# Minibinder design against a LuxR family regulator

The target is a regulatory LuxR family protein from Pseudonocardiaceae.

Target sequence: MQSRLSAESFSALSERELQVLEVIARDKTDREVARHLGIRERTVRAHVGRIIVKLGVASRVGAAVAFVRWNAGERGCDCSRVAEKPMVALVGGTPH

Starting binder: MSEEEERRDREILMEVITFGMELVKEVKENPEKKEEAKEFIRALFSLAEREAKGPETKRMVRNYMKLFMKIIDKIAQ

The predicted pose of the binder on its target:
């Protein structure tokens, strides 16, 4: 499975799942994420589980790394869309 | 520790090391991103240390974090 996981997989995430993932990438526990987003910790854990499955990664570390790469690719350069963050950047990391 | 746990630990370590090297290259090209890169390194390596099971893996994650921080500081002078 190649970089297509980055763009297409992230489009499968709900808005809430993206919010959860962004906070986790800032080194927050499920309890801290729950407090930040105003939801229950159990709900955060469910989101994390869904994120891991949807992204096809092995752990929340893998999810967080993928998110940071995808976010940088959206702002920098994607395989088809350069320098911007259009709706769908096909590559989560670098387009090279 | 089981072989599966060891494999997951190695994957975690490789992911953050590879990511750290990518950030070093980014900072070399864009020194103004130094502080942002350090924030990502601190956060992701801390997460990796918590997720790793083996104490040796946790130690390696910490050591690599320190190494990447030193490298980035030297780039920006």
């Amino acid at each position: 499975m190649q970089s297509r996981l980055s763009a297409e997989s992230f489009s499968a995430l709900s808005e809430r799942e993206l919010q959860v993932l962004e906070v986790i990438a800032r080194d927050k526990t499920d309890r801290e994420v729950a407090r930040h987003l105003g939801i229950r910790e159990r709900t955060v854990r469910a989101h994390v589980g869904r994120i891991i499955v949807k992204l096809g990664v092995a752990s929340r570390v893998g999810a967080a790394v993928a998110f940071v790469r995808w976010n940088a690719g959206e702002r920098g350069c994607d395989c088809s869309r350069v320098a911007e963050k259009p709706m769908v950047a096909l590559v989560g990391g670098t387009p090279h | 520790m089981s072989e599966e746990e060891e494999r997951r630990d190695r994957e975690i370590l490789m992911e953050v090391i590879t990511f750290g090297m990518e950030l070093v290259k980014e900072v070399k090209e864009n020194p103004e991103k130094k502080e942002e890169a350090k924030e990502f390194i601190r956060a992701l390596f801390s997460l990796a240390e918590r997720e790793a099971k083996g104490p040796e893996t946790k130690r390696m994650v910490r050591n690599y974090m320190k190494l990447f921080m030193k490298i980035i500081d030297k780039i920006a002078q």

All structures and mutation effects described here come from computation, not from experiment.

Step 1. With binder mutations E36D and R50K, the design ranks worse than the start, which remains the current lead. Glu36 only grazes target Arg75, whereas Arg50 forms a salt bridge with target Asp27 and rests against Thr29. The variant cannot be placed reliably. Lysine may not reproduce arginine's contacts, though either mutation could be responsible.

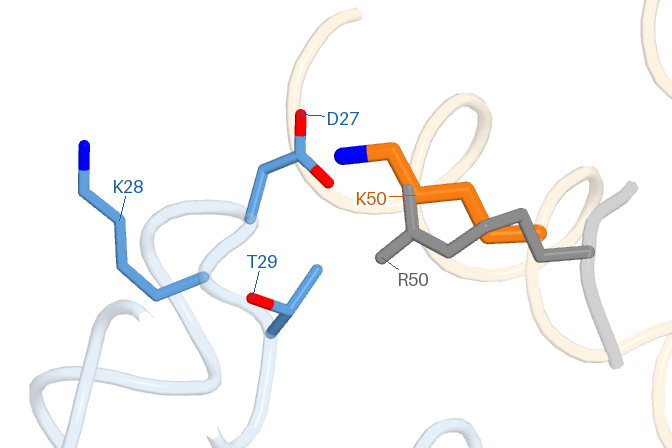
R50K, with the old side chain in gray, the new one in orange, and target Asp27, Lys28 and Thr29 in blue. Only one of the repeated predictions is pictured each time, with dashes for its possible hydrogen bonds; only those that persist from model to model count as bonds in the text.

Step 2. V16F and F40Y together are expected to hurt. Binder Val16 brushes target Val61, and Phe40 lies against target Val68. No dependable binding mode emerges, perhaps because these nonpolar surfaces accommodate the extra bulk or the hydroxyl poorly.

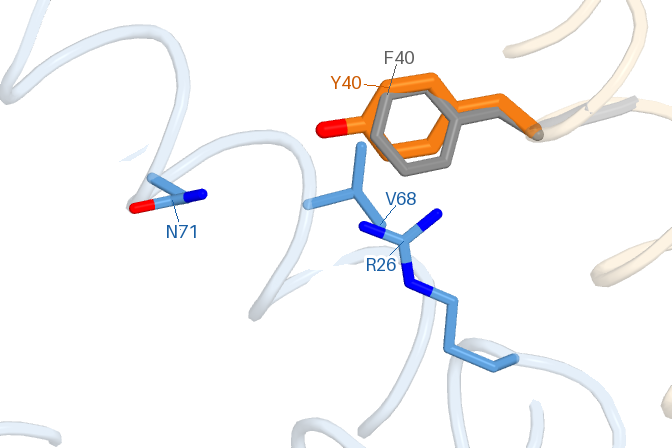
F40Y, overlaid on the earlier pose, with target Arg26, Val68 and Asn71.

Step 3. The modelled interface deteriorates with A48W and R50G, and the new contacts are uncertain. Tryptophan may be too large where binder Ala48 meets target Val61. Glycine also removes the side chain that pairs with target Asp27 and tends to loosen helices.

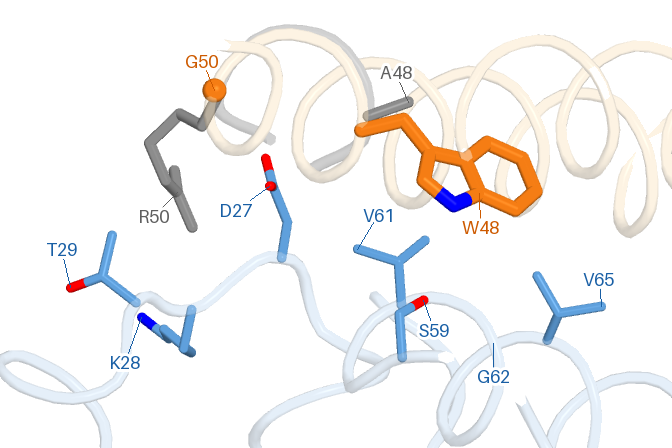
A48W and R50G near target Asp27, Thr29 and Val61.

Step 4. A43D ranks about the same and is not kept. Binder Ala43, in helix 2, touches target Arg26. In a shifted pose, aspartate adds a salt bridge to that arginine but also meets the target's negatively charged Asp27, so attraction and repulsion may cancel.

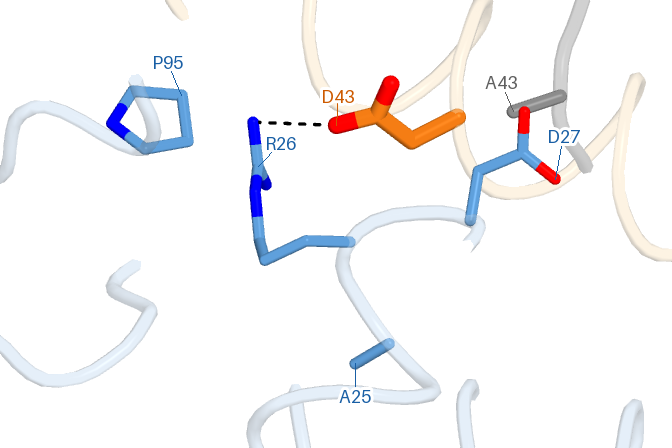
A43D beside target Ala25, Arg26 and Asp27.

Step 5. E22V ranks worse. Glu22, in binder helix 1, forms a salt bridge with target Arg69 that a short, uncharged valine cannot make. The variant's placement is unresolved, but losing this charge pair is a likely cause.

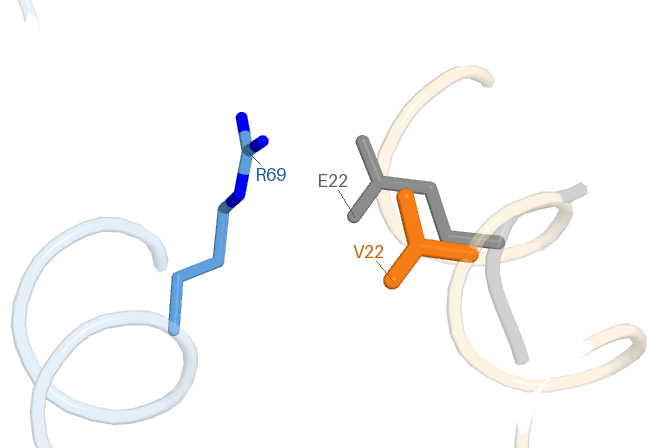
E22V with target Arg69.

Step 6. The modelled interface improves with E15D, giving a new current lead. Binder Glu15 lies against target Gly62, while the shorter aspartate only skims Val61, Gly62 and Val65. Binder Glu11 also gains a contact with target Ala58. Drawing a charge back from this largely nonpolar patch may let helix 1 sit more comfortably.

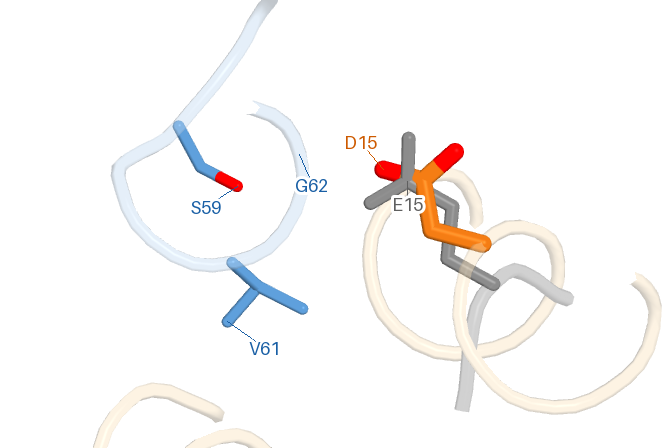
E15D near target Ser59, Val61 and Gly62.

Step 7. V16P is expected to hurt. Binder Val16 has only a glancing contact with target Val61 to lose, yet the variant finds no convincing position. Proline lacks the backbone hydrogen bond donor a helix needs and probably distorts helix 1.

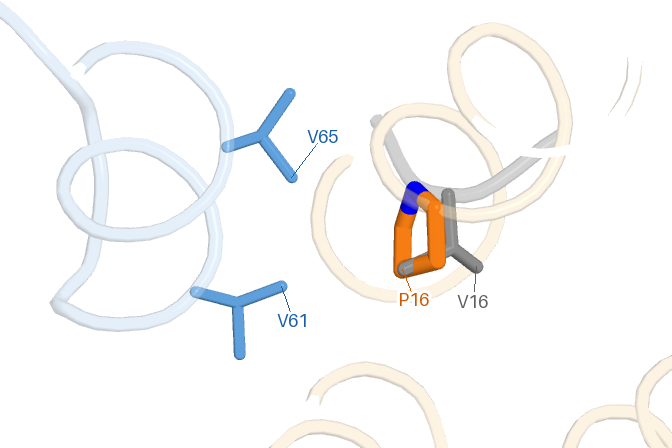
V16P with target Val61 and Val65.

Step 8. Combining E11L, A43V and A48R ranks far worse. In the current lead, Glu11 contacts target Ala58, Ala43 lightly touches target Ala25 to Asp27, and Ala48 meets target Val61. A large, charged arginine beside that valine is a plausible problem, but the new geometry is uncertain and no mutation is isolated.

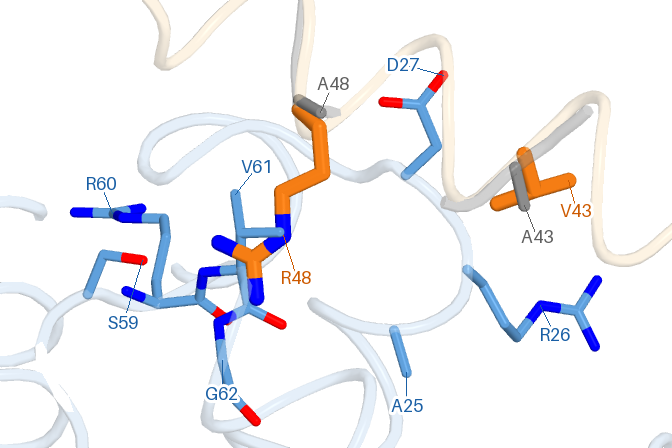
A43V and A48R, overlaid on the earlier pose, with target Arg26, Asp27 and Val61.

Step 9. L47R makes the modelled interface deteriorate sharply. Binder Leu47 nestles against target Arg60 and Val61 and has a backbone hydrogen bond to Asp27. The variant has no reliable pose, probably because a positive charge replaces a hydrophobic anchor right beside the target's arginine.

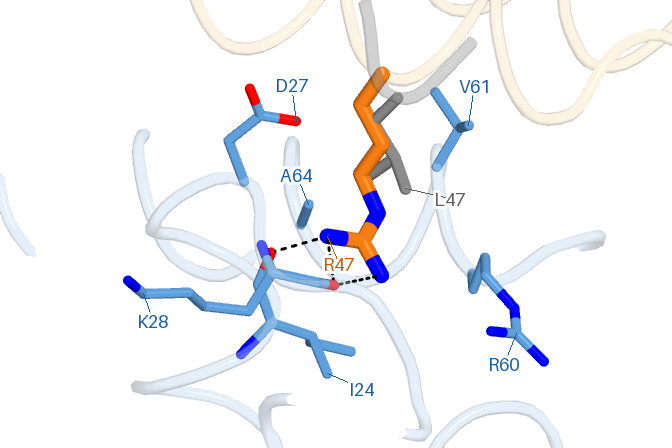
L47R among target Ile24, Asp27, Arg60 and Val61.

Step 10. L44I and E51D together are expected to help, and both join the current lead. Binder Leu44 contacts target Ala25, Ala64 and Val65, of which isoleucine retains only Ala64. Asp51 preserves glutamate's packing against target Arg60 and Val61 and its salt bridge to Arg60. These contacts do not explain the gain.

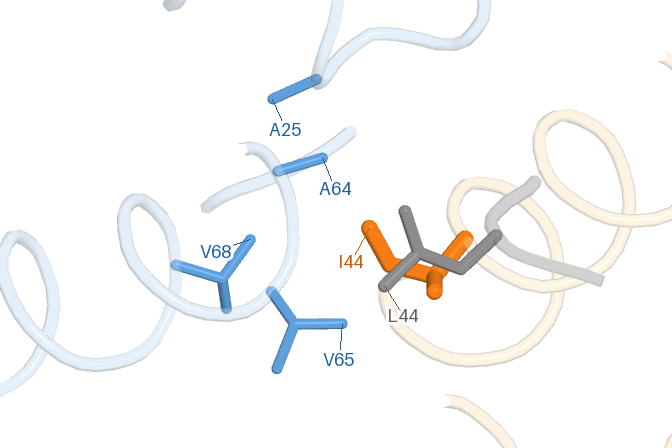
L44I with target Ala25, Ala64, Val65 and Val68.

Step 11. The design with T18A, F40R and K74E ranks better and becomes the current lead. The pose shifts, but binder position 18 still just grazes target Arg69, and position 74 has no lasting contact. Arg40 rests on target Val68 as phenylalanine does, presumably through its aliphatic stem. The source of the improvement is unclear.

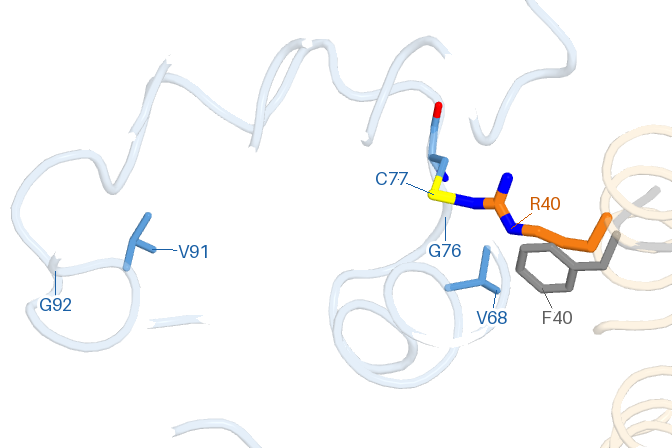
F40R near target Val68, Gly76 and Cys77.

Step 12. F19A, A43L and L47M are expected to hurt considerably. Binder Phe19 covers target Val65 and Val68, Ala43 touches target Arg26, and Leu47 now fits against target Ile24, Arg60 and Val61. The variant's contacts cannot be assigned. Losing the aromatic ring may uncover the two valines, though the other mutations could contribute.

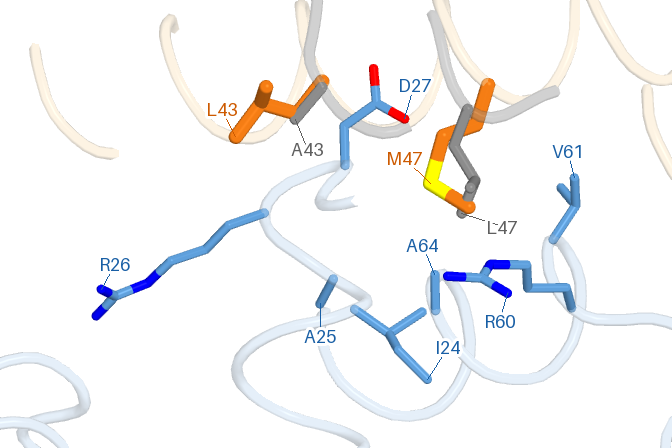
L47M and A43L with target Ile24, Arg26, Arg60 and Val61.

Step 13. E36L and N63G leave the ranking essentially unchanged and are not carried forward. The pose shifts, but neither binder position holds a consistent target contact before or after, which may explain the tolerance.

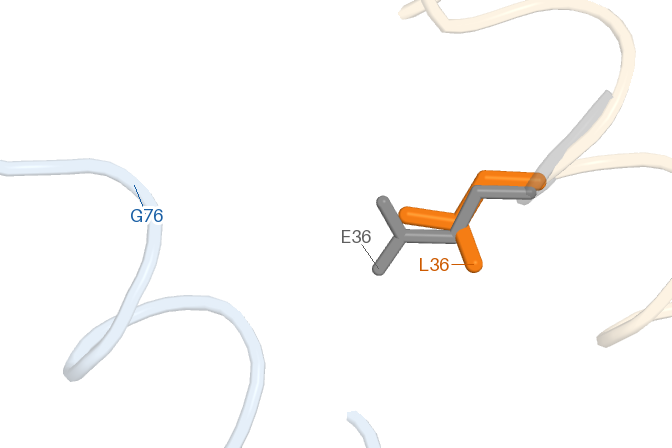
E36L with target Gly76.

Step 14. The reversion D15E ranks far worse. Binder Asp15 skims target Gly62 and Val65, whereas glutamate presses against both. The pose shifts and binder Ile44 gains a contact with target Val65, so more contact is not necessarily better. As in step 6, the longer acid seems to carry its charge too close to a nonpolar surface.

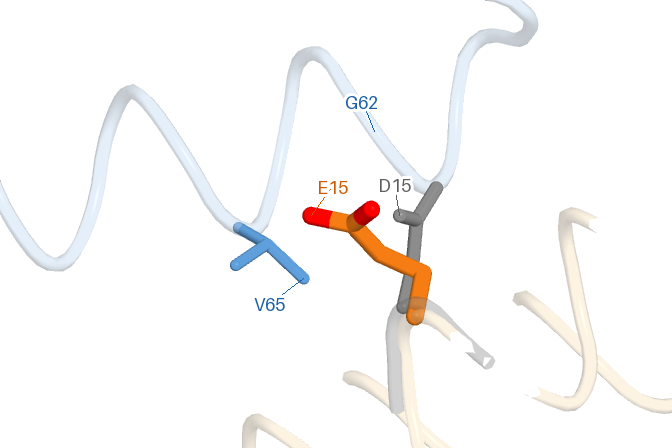
D15E beside target Gly62 and Val65.

Step 15. With E11K and I12E, the modelled interface deteriorates markedly. Binder position 11 keeps its contact with target Ala58. In a shifted pose, Glu12 meets target Ser59 and Val61, as isoleucine does, and adds a hydrogen bond to Ser59. That bond may not repay the cost of placing a charge against valine, and the charge reversal at position 11 could also matter.

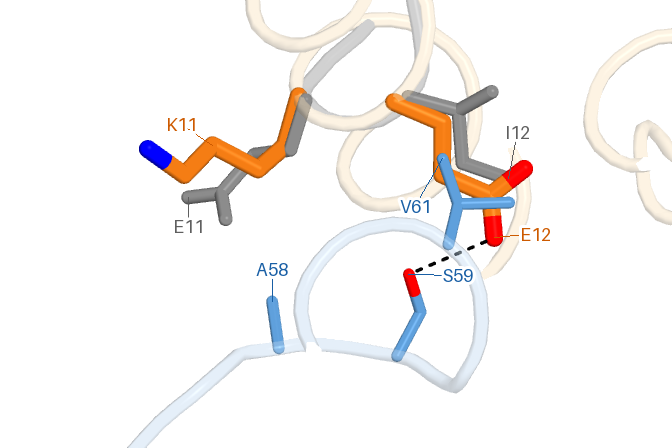
I12E and E11K with target Ala58, Ser59 and Val61, the old binder overlaid on the new pose.

Step 16. A43M with L47F ranks far worse. Both enlarge binder side chains, one facing target Arg26 and the other target Ile24, Arg60 and Val61. No trustworthy pose results, possibly because the added bulk keeps helix 2 from seating.

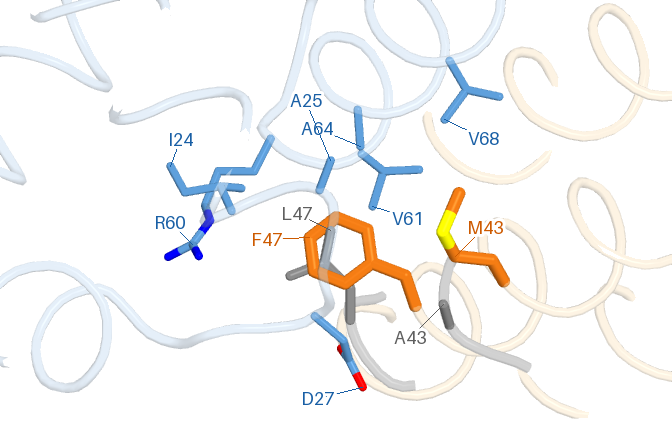
L47F and A43M near target Ile24, Asp27, Arg60 and Val61.

Step 17. R40L and R50N are expected to hurt substantially. The pose shifts, with leucine maintaining the contact to target Val68. Binder Asn50 scarcely reaches target Asp27, losing both that salt bridge and the contact with Thr29. This points to R50N, although it is not tested alone.

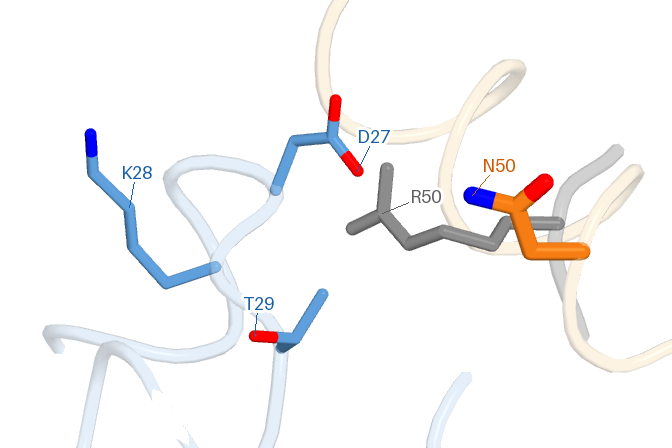
R50N with target Asp27, Lys28 and Thr29.

Step 18. The combination of F19N, E22Q and A48R ranks far worse. It replaces the ring over target Val65 and Val68 with a polar group, neutralizes the partner of target Arg69, and puts a bulky charge where alanine meets target Val61. The resulting placement is uncertain, and any of these could contribute.

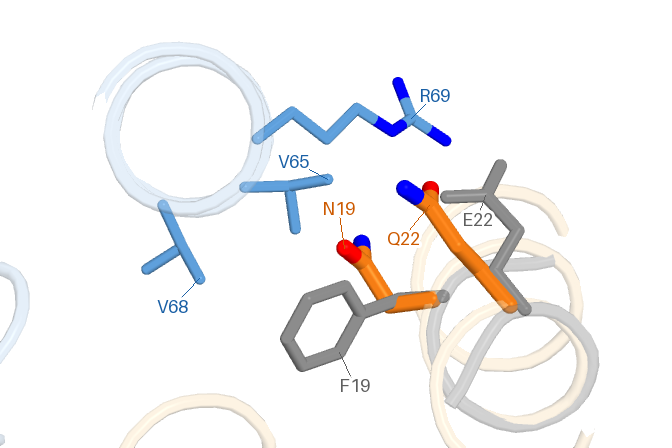
F19N and E22Q, overlaid on the earlier pose, with target Val65, Val68 and Arg69.

The best design is the one from step 11. It carries E15D, T18A, F40R, L44I, E51D and K74E, ranks far better than the start, and has a confidently predicted interface.

Final binder: MSEEEERRDREILMDVIAFGMELVKEVKENPEKKEEAKERIRAIFSLAERDAKGPETKRMVRNYMKLFMKIIDEIAQ

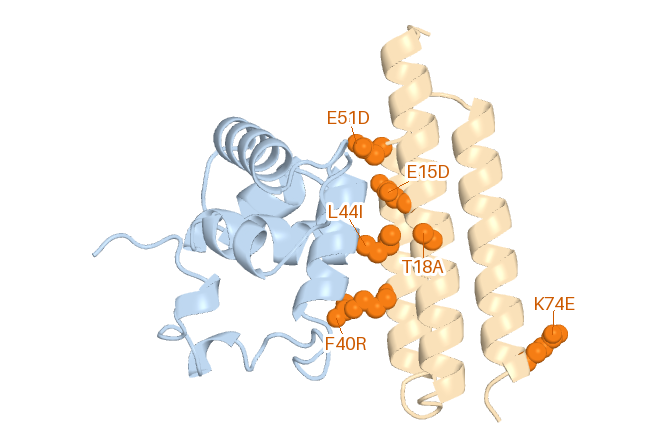
The final complex, with the target in pale blue, the binder in pale orange, and side chains that differ from the start as orange spheres.

The predictions favor a binder that covers the target's nonpolar patch with two helices. Ile12 and the small Ala48 meet target Val61, aromatic Phe19 spans target Val65 and Val68, Ile44 contacts target Ala64, and Leu47 fits against target Ile24, Arg60 and Val61. Binder position 40 can contact target Val68 without being aromatic.

Around this patch, they favor complementary charges: binder Glu22 with target Arg69, Arg50 with target Asp27, and Asp51 with target Arg60. Binder Ser46 adds a hydrogen bond to target Asp27, and position 15 does better with aspartate than glutamate.

Single mutations argue against proline at binder position 16, valine at 22 and arginine at 47. With less certainty, combined mutations argue against a charge at 12, losing the ring at 19, bulky residues at 47 or 48, and replacing Arg50.